Nanobody variants against carboxymuconolactone decarboxylase

A phenylalanine on one of the target's helices marked this site on carboxymuconolactone decarboxylase, with leucines and a methionine nearby and several glutamates around them. The structures here were predicted and every binding verdict came from scoring their interfaces, so none of it was measured.

Target sequence: MTLVGGNSRQKGTKKPFRLKEPRLAPLTEAQWSEEQIKLLAPFKDEDGKVLNVIATLARHPKLFEHFMTFALYILQEQTLPARDREILILRIGWLCQAEYEFGQHTLAGKSVGLTDEEILRITKGPDEPGWSAFDAALIRAVDEFYYDAIISDATWKVLSERYNEHQLMDVIFTVGDYNLVSWALNSCGVQLEKGVPGFPEGSKK

Starting nanobody: QLQLVESGGGLVQAGGSMRLSCAASRNTSNYFVGWHRQAPGKQRELVAKIFGIFTYYADSVKGRFTISRDNTKNTVYLQMNSLKVEDTAVYYCAAGKFLGFPEYWGQGTQVTVSS

This is the structural model for those sequences.
């Protein structure tokens, strides 16, 4: 028996369904349990607010604690240069069409030296003119993880000329982490905070 | 503008203990705060970091160093026990926001461990 015509969609070829309101709303401070107060306190900004993604994930405090231990490694402790990390995160966020992830990491990427031009170019892919060979390989690795669930020998070779074993593993786990985060953001309907940019203007086809 | 001032460095014999302090000009409860060190001829390396209940220690200091925070004094401490000659370095306090890199740095305090 054939499954001719059974699969009608490809990754990244059509604008996917996206929630315009939260399915799981971010917790307000009035809703925090004692456990959540302890977990969330360091995530408050100067106005006492936490990011929507943080207030959403904290709805499951045990999961939040375990996941954030790993996520903080990826964000603050891993072996990749911060600029390279943000390229990977922005590219996977674009491929997953996770506007929340892309928007927040536009801010983080700029703080580590990415320009508006580079952030737009990330949405165009590894073959867009202007990338160094190495930066193109970073972007291509993300695409290969997304579409093929494996990095190719050619891309691995380019990255390994600069990166050691720990850095190569951190590429895999950075992209994997933010693919997972993209699923959570999109499925829970996490909305951008006021003033955070979305996808860049020139990113549409 | 956040200012960070390290203190508590100096000379200590191997096997000894020392406590570094990082005093902040305002509340840092919403920042990760970390200690970095730079030995002569070496690159600066992260030694320990605290962010709420989450802590990090470099393998070279794990079990010997303890980072702690007193938010009432806007101060982060690095308790250094069982010191080794290779711990000799300038120690820098650094702070940053959750999604960022360290934005603020102290001037550093010298720690010298003699054999």
């Amino acid at each position: 028996m054939t499954l001719v015509g059974g699969n009608s969609r490809q990754k990244g070829t059509k604008k996917p369904f996206r929630l315009k309101e939260p399915r799981l709303a971010p917790l307000t401070e009035a809703q925090w349990s004692e456990e959540q107060i302890k977990l969330l306190a360091p995530f408050k900004d100067e106005d006492g607010k936490v990011l929507n993604v943080i207030a959403t994930l904290a709805r499951h405090p045990k999961l939040f604690e375990h996941f954030m231990t790993f996520a903080l490694y990826i964000l603050q402790e891993q072996t990749l240069p911060a600029r390279d990390r943000e390229i990977l995160i922005l590219r996977i966020g674009w491929l997953c069409q996770a506007e929340y992830e892309f928007g927040q990491h536009t801010l983080a990427g700029k703080s580590v030296g990415l320009t508006d031009e580079e952030i737009l170019r990330i949405t165009k892919g590894p073959d867009e003119p202007g990338w160094s060979a190495f930066d193109a390989a970073l972007i291509r690795a993300v695409d290969e993880f997304y579409y093929d669930a494996i990095i190719s020998d050619a891309t691995w070779k380019v990255l390994s000329e600069r990166y050691n074993e720990h850095q190569l593993m951190d590429v895999i786990f950075t992209v994997g982490d933010y693919n997972l985060v993209s699923w959570a953001l999109n499925s829970c309907g996490v909305q951008l905070e006021k003033g955070v940019p979305g996808f860049p203007e020139g990113s549409k086809k | 503008q956040l200012q960070l001032v390290e203190s508590g460095g100096g000379l200590v014999q191997a096997g000894g203990s020392m406590r570094l302090s990082c005093a902040a000009s305002r509340n840092t409860s919403n920042y990760f705060v970390g200690w970095h060190r730079q030995a002569p001829g070496k690159q600066r390396e992260l030694v320990a970091k605290i962010f709420g209940i989450f802590t990090y220690y470099a393998d070279s200091v794990k079990g010997r160093f303890t980072i702690s925070r007193d938010n009432t004094k806007n101060t982060v401490y690095l308790q250094m026990n069982s010191l080794k000659v290779e711990d000799t370095a300038v120690y820098y306090c650094a702070a940053g926001k959750f999604l960022g890199f360290p934005e603020y740095w102290g001037q550093g305090t010298q720690v010298t461990v003699s054999s």

Numbering is sequential along each chain and follows no antibody scheme. That phenylalanine, target Phe43, initially lay against binder Phe51 and Phe54 from CDR2 and Phe98 from CDR3. Each variant was built on the best design so far, the incumbent, and compared with it.

1. For the variant changing tyrosine 56 to phenylalanine in CDR2, binding was expected to be on par with the incumbent's. Either ring rested against target Glu77, so the hydroxyl seemed to add little in this setting. Binder Phe98 and Leu99 both slipped away from target Leu51 at no evident cost. The starting design stayed the incumbent.

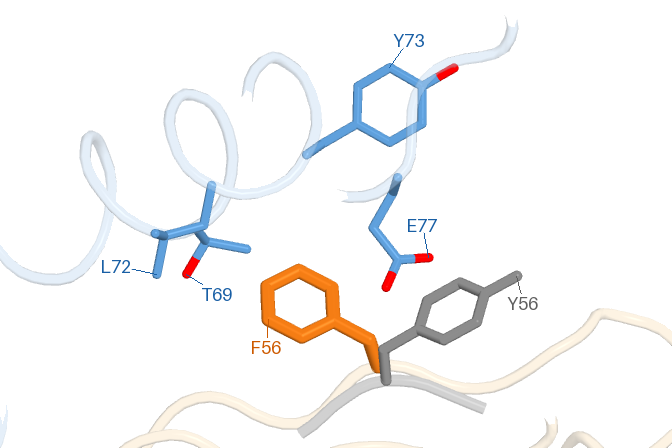
Tyrosine 56 to phenylalanine, with the old side chain in gray, the new one in orange, and target Thr69, Leu72, Tyr73 and Glu77 in blue. Throughout, dashed lines are the polar contacts of just the one model drawn; the text goes by what most predictions agree on, which may be fewer bonds.

2. With tyrosine 56 changed to valine, predicted engagement of the target persisted essentially unchanged. The small branched side chain still reached target Glu77, although binder Lys49 no longer packed against that glutamate and binder Leu99 left target Leu51. An aromatic ring was apparently dispensable here in the starting design. The replacement was not kept.

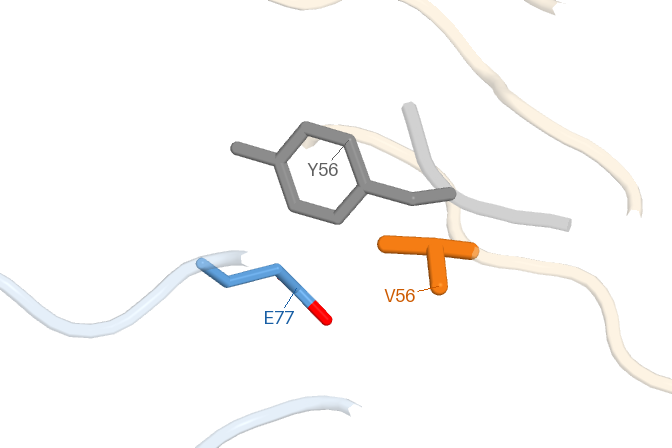
Tyrosine 56 to valine, beside target Glu77.

3. Changing phenylalanine 54 to histidine in CDR2 weakened predicted binding. The phenylalanine had nestled among target Phe43, Met68, Thr69 and Leu72, whereas the variant could not be placed reliably on the target. Histidine is smaller and more polar, and this mostly greasy patch probably offered little to compensate for stripping water from its nitrogens. Phe54 stayed.

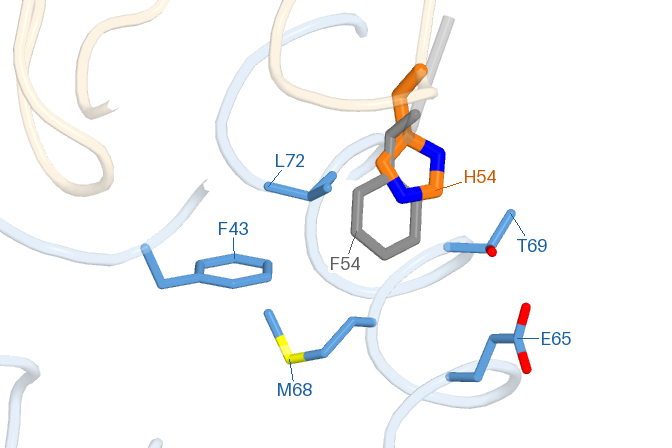
Phenylalanine 54 to histidine, with target Phe43, Glu65, Met68, Thr69 and Leu72.

4. Phenylalanine 98 to histidine, in CDR3, was a loss for modelled binding. The original ring had touched target Phe43, Leu51, Ile54, Met68, Leu72 and Leu75, while its backbone hydrogen-bonded to target Gln76. No trustworthy arrangement emerged for the variant, so its contacts were unknown. A polar ring was presumably a poor match for such hydrophobic surroundings, and the incumbent stood.

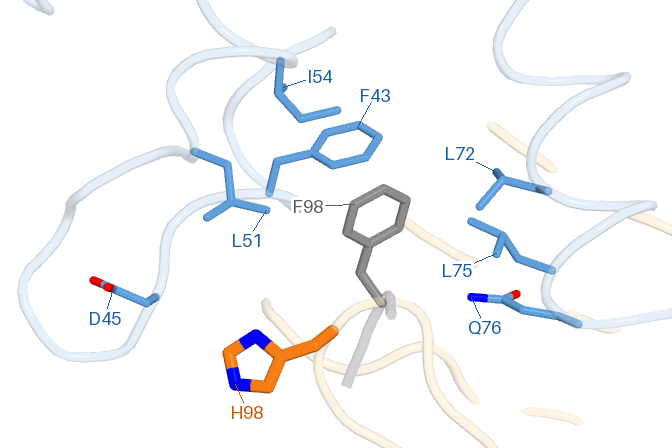
Phenylalanine 98 to histidine, among target residues including Phe43, Leu51, Ile54, Leu72 and Leu75.

5. Computationally, the binder carrying arginine 26 to tyrosine in CDR1 bound comparably to the incumbent. The arginine had formed a salt bridge with Glu46 in a target loop, and the tyrosine found no lasting partner. Ion pairs open to water often contribute little net energy, which may be why this one was not missed. The replacement was not adopted.

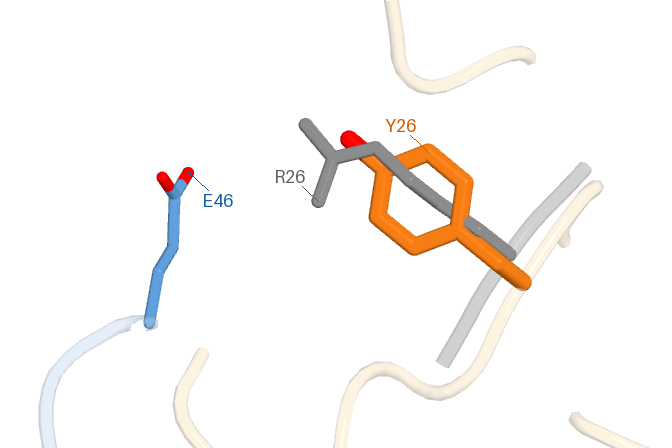
Arginine 26 to tyrosine, near target Glu46.

6. For the variant combining phenylalanine 32 to proline, phenylalanine 54 to tyrosine and phenylalanine 101 to tyrosine, binding was expected to be weaker than the incumbent's. Binder Phe32 in CDR1 had leaned on target Gln76, binder Phe54 on the hydrophobic patch, and binder Phe101 in CDR3 on target Ser111 and Val112. The new complex was too uncertain to read. Proline could have distorted the backbone, or an added hydroxyl could have been awkward to bury, but no single replacement could be blamed. All were dropped.

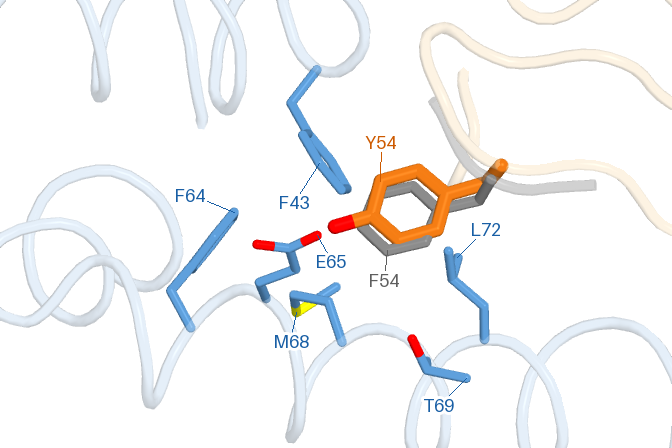
Phenylalanine 54 to tyrosine, with target residues including Phe43, Phe64, Met68 and Leu72.

7. Changing glycine 100 to asparagine in CDR3 greatly improved predicted binding. The glycine had made no consistent contact, while the asparagine hydrogen-bonded to target Ser111. Its neighbours adjusted too: binder Leu99 reached target Gln104, binder Phe101 exchanged target Val112 for Gln76, and binder Phe98 left target Leu51. The gain plausibly came from the new bond, from a less flexible loop once glycine was gone, or from both. This variant became the incumbent.

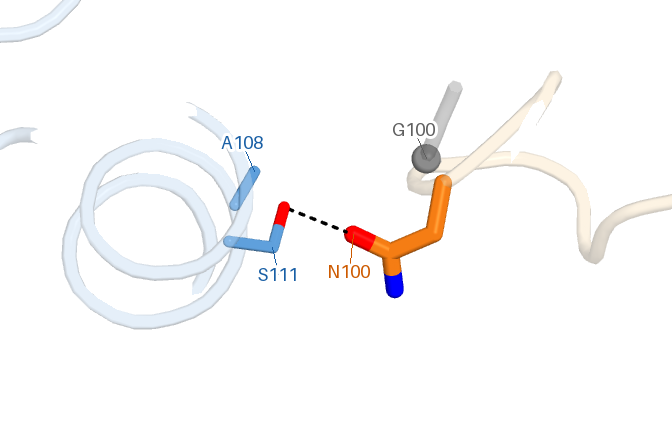
Glycine 100 to asparagine, with target Ala108 and Ser111.

8. With leucine 99 changed to valine in CDR3, predicted engagement of the target waned sharply. The leucine had lain against target Leu75 and Gln104, and the variant settled into no dependable binding position. Valine is also hydrophobic, but it is shorter and branches next to the backbone, so it may have fallen short of those partners or strained the loop. Leu99 was retained.

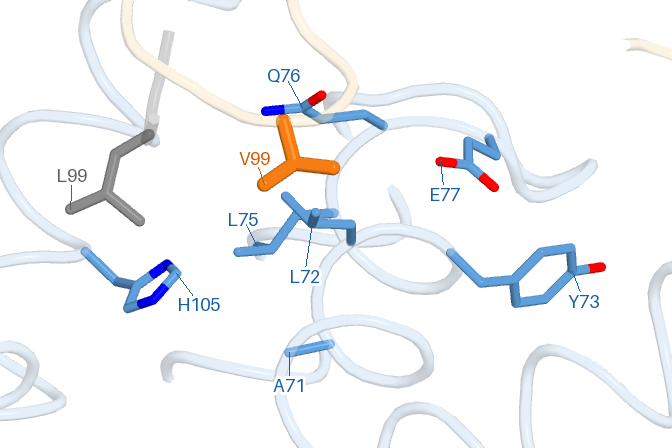
Leucine 99 to valine, with the variant laid onto the earlier design's pose near target Leu72, Leu75, Gln76 and His105.

9. Phenylalanine 54 to tryptophan was a gain for computed binding. The indole kept the phenylalanine's contacts with target Phe43, Met68 and Leu72 and extended to target Leu39 and Phe64. Set beside the histidine result, this suggested a hydrophobic pocket with room to spare, which the larger ring filled more completely. Trp54 was carried forward with Asn100.

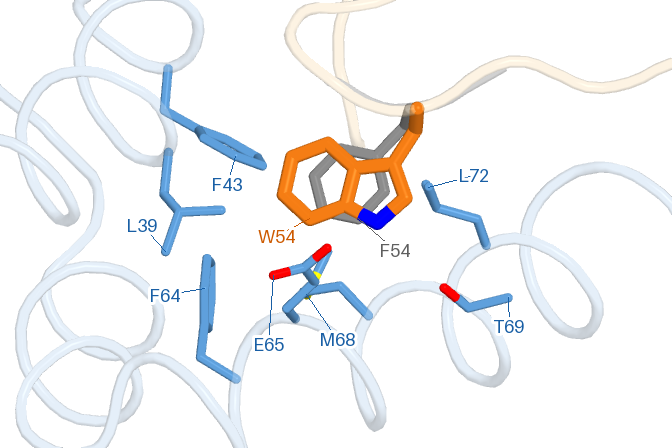
Phenylalanine 54 to tryptophan, among target residues including Leu39, Phe43, Phe64, Met68 and Leu72.

10. Computationally, the binder carrying proline 102 to asparagine in CDR3 bound less well than the incumbent. The proline had no regular contact with the target, and the asparagine only grazed target Ser111. Binder Phe51, Phe98 and Phe101 picked up packing against target Leu72, Leu51 and Leu75, respectively. However, hydrogen bonds were lost from the backbone of binder Phe98 to target Gln76 and from binder Asn100 to target Ser111. In this design, the proline may have held the loop in a shape that supported those bonds. The incumbent stood.

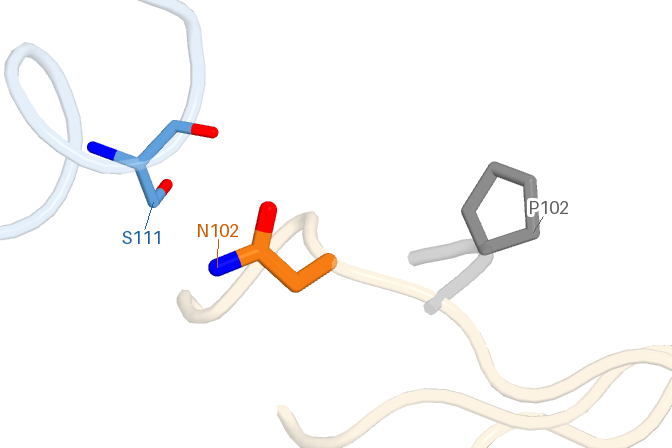
Proline 102 to asparagine beside target Ser111, with the old binder laid onto the new pose.

11. For the variant combining serine 29 to alanine, phenylalanine 32 to valine and phenylalanine 101 to arginine, binding was expected to be far weaker than the incumbent's. In CDR1, binder position 29 merely brushed target Pro42 either way. Binder Phe32 had covered target Leu72 and Gln76, but valine scarcely reached Gln76, and binder Arg101 lost its predecessor's hold on that glutamine. The salt bridge from binder Lys49 to target Glu77 also went, as did the packing of binder Phe98 against target Ile54 and Met68. New contacts with target Pro42 and Glu65 did not compensate. Loss of aromatic surface was a likely cause, though the replacements were not separated, and none was kept.

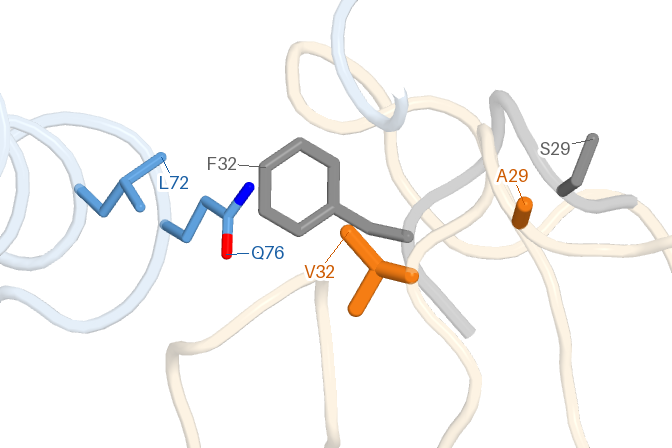
Phenylalanine 32 to valine and serine 29 to alanine, with target Leu72 and Gln76.

12. When tyrosine 56 to phenylalanine was tried on the incumbent carrying Trp54 and Asn100, predicted engagement fell steeply. The ring still met target Glu77 and now touched target Leu72, as did binder Phe51. Yet CDR3 loosened: binder Phe98 left target Ile54, binder Asn100 lost its bond to target Ser111, and binder Phe101 left target Gln76. The local contacts did not explain how removing a hydroxyl did this. A replacement that had been neutral in the starting design was costly in this one, so Tyr56 stayed.

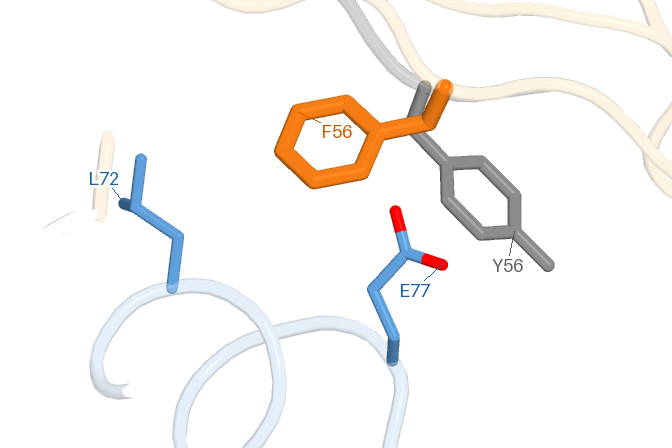
Tyrosine 56 to phenylalanine, with target Leu72 and Glu77.

13. Together, lysine 49 to tyrosine, glycine 52 to leucine and tryptophan 54 to tyrosine, all in CDR2, greatly weakened predicted binding. Binder Lys49 had hydrogen-bonded to target Gln76 and paired with Glu77, binder Gly52 had skimmed target Pro42, and binder Trp54 had filled the pocket. The variant had no credible docked structure. Leucine may have crowded the turn, or tyrosine may have suited the pocket poorly, but the causes could not be disentangled. The incumbent was unchanged.

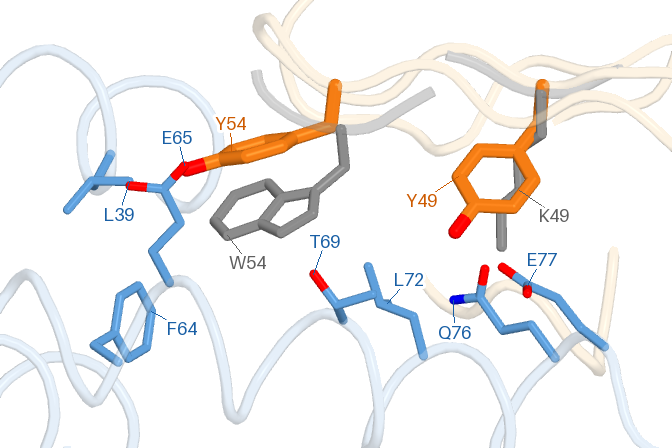
Tryptophan 54 to tyrosine and lysine 49 to tyrosine, with the variant laid onto the earlier design's pose near target Leu39, Phe64, Leu72, Gln76 and Glu77.

14. The CDR2 combination of phenylalanine 51 to tryptophan, glycine 52 to arginine and tyrosine 56 to leucine was a large loss for modelled binding. Binder Phe51 had sat against target Pro42 and Phe43, with Gly52 alongside it, and binder Tyr56 against target Glu77. The variant's placement was too doubtful to assign contacts. Like the previous variant, it put a bulky residue at binder position 52, hinting that the loop needed glycine's size or flexibility, although that was never tested alone. It was discarded.

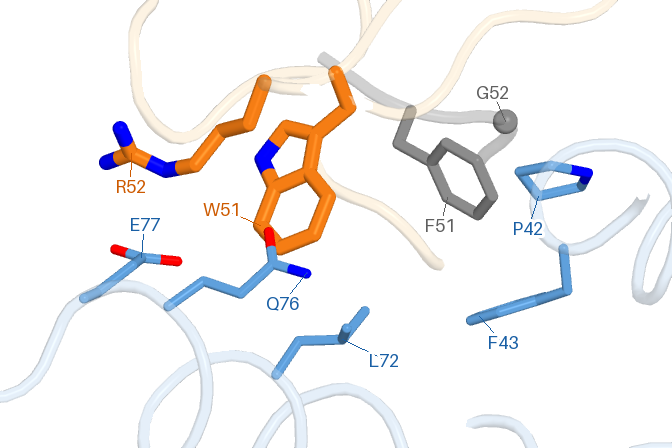
Phenylalanine 51 to tryptophan and glycine 52 to arginine, with target Pro42, Phe43, Leu72, Gln76 and Glu77.

15. Computationally, the binder carrying lysine 49 to tyrosine, glycine 96 to asparagine and proline 102 to asparagine bound more favorably than the incumbent. Binder Tyr49 gave up the lysine's salt bridge and its bond to target Gln76, instead lying against target Gln76 and Glu77 and hydrogen-bonding to the latter. In CDR3, where the old residues had lacked stable contacts, binder Asn96 just reached target Gln76 and binder Asn102 pressed against target Ser111. Binder Phe101 moved from target Gln76 to Leu75 and Arg85, and binder Phe98 regained target Leu51. The hydrogen bonds lost in variant 10 disappeared again, so they were evidently not indispensable. Since Asn102 alone had hurt, the gain appeared to depend on one or both of its companions. All three replacements were kept.

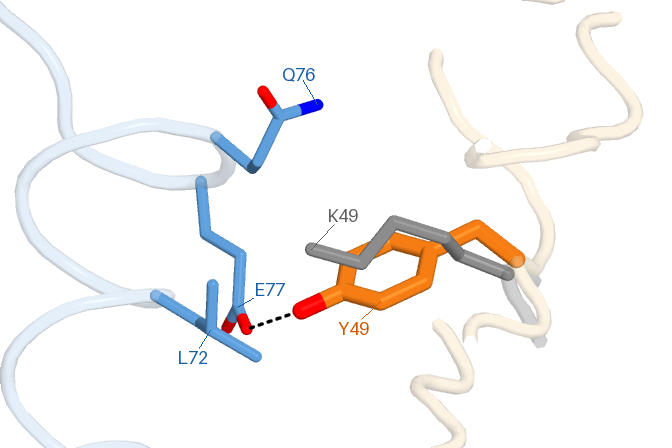
Lysine 49 to tyrosine, with target Leu72, Gln76 and Glu77.

That variant was the best overall and was predicted to bind far better than the start, from which it differed by Tyr49, Trp54, Asn96, Asn100 and Asn102.

Final sequence: QLQLVESGGGLVQAGGSMRLSCAASRNTSNYFVGWHRQAPGKQRELVAYIFGIWTYYADSVKGRFTISRDNTKNTVYLQMNSLKVEDTAVYYCAANKFLNFNEYWGQGTQVTVSS

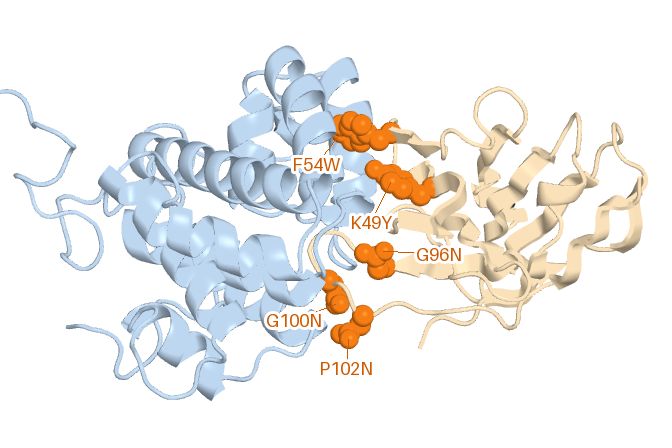
The whole final complex, with the target in pale blue, the binder in pale orange and the side chains that differ from the start as orange spheres.

For this target, the predictions favored large hydrophobic side chains over the helical patch around target Phe43, Met68, Leu72 and Leu75. Tryptophan did best at binder position 54, and in the final complex it also hydrogen-bonded to target Thr69. Binder Phe98 and Leu99 each outperformed the alternative tried, while binder Phe32, Phe51 and Phe101 supplied further aromatic packing. Around that patch, the predictions favored neutral side chains able to form hydrogen bonds: Tyr56 and, as part of a combination, Tyr49 facing target Glu77, and asparagine in CDR3 near target Ser111. Asn100 gave a large predicted gain by itself, even though binder Asn102 and the backbone of Phe101 eventually took over the contact with that serine.

The predictions argued against histidine at binder position 54 or 98, valine at 99, and asparagine at 102 on its own. Less certainly, they disfavored bulk at 52 and removal of the rings at 32 and 101. The salt bridge from binder Arg26 appeared optional, but position 56 showed that a replacement tolerated in one design needed checking again once other parts of the interface had changed.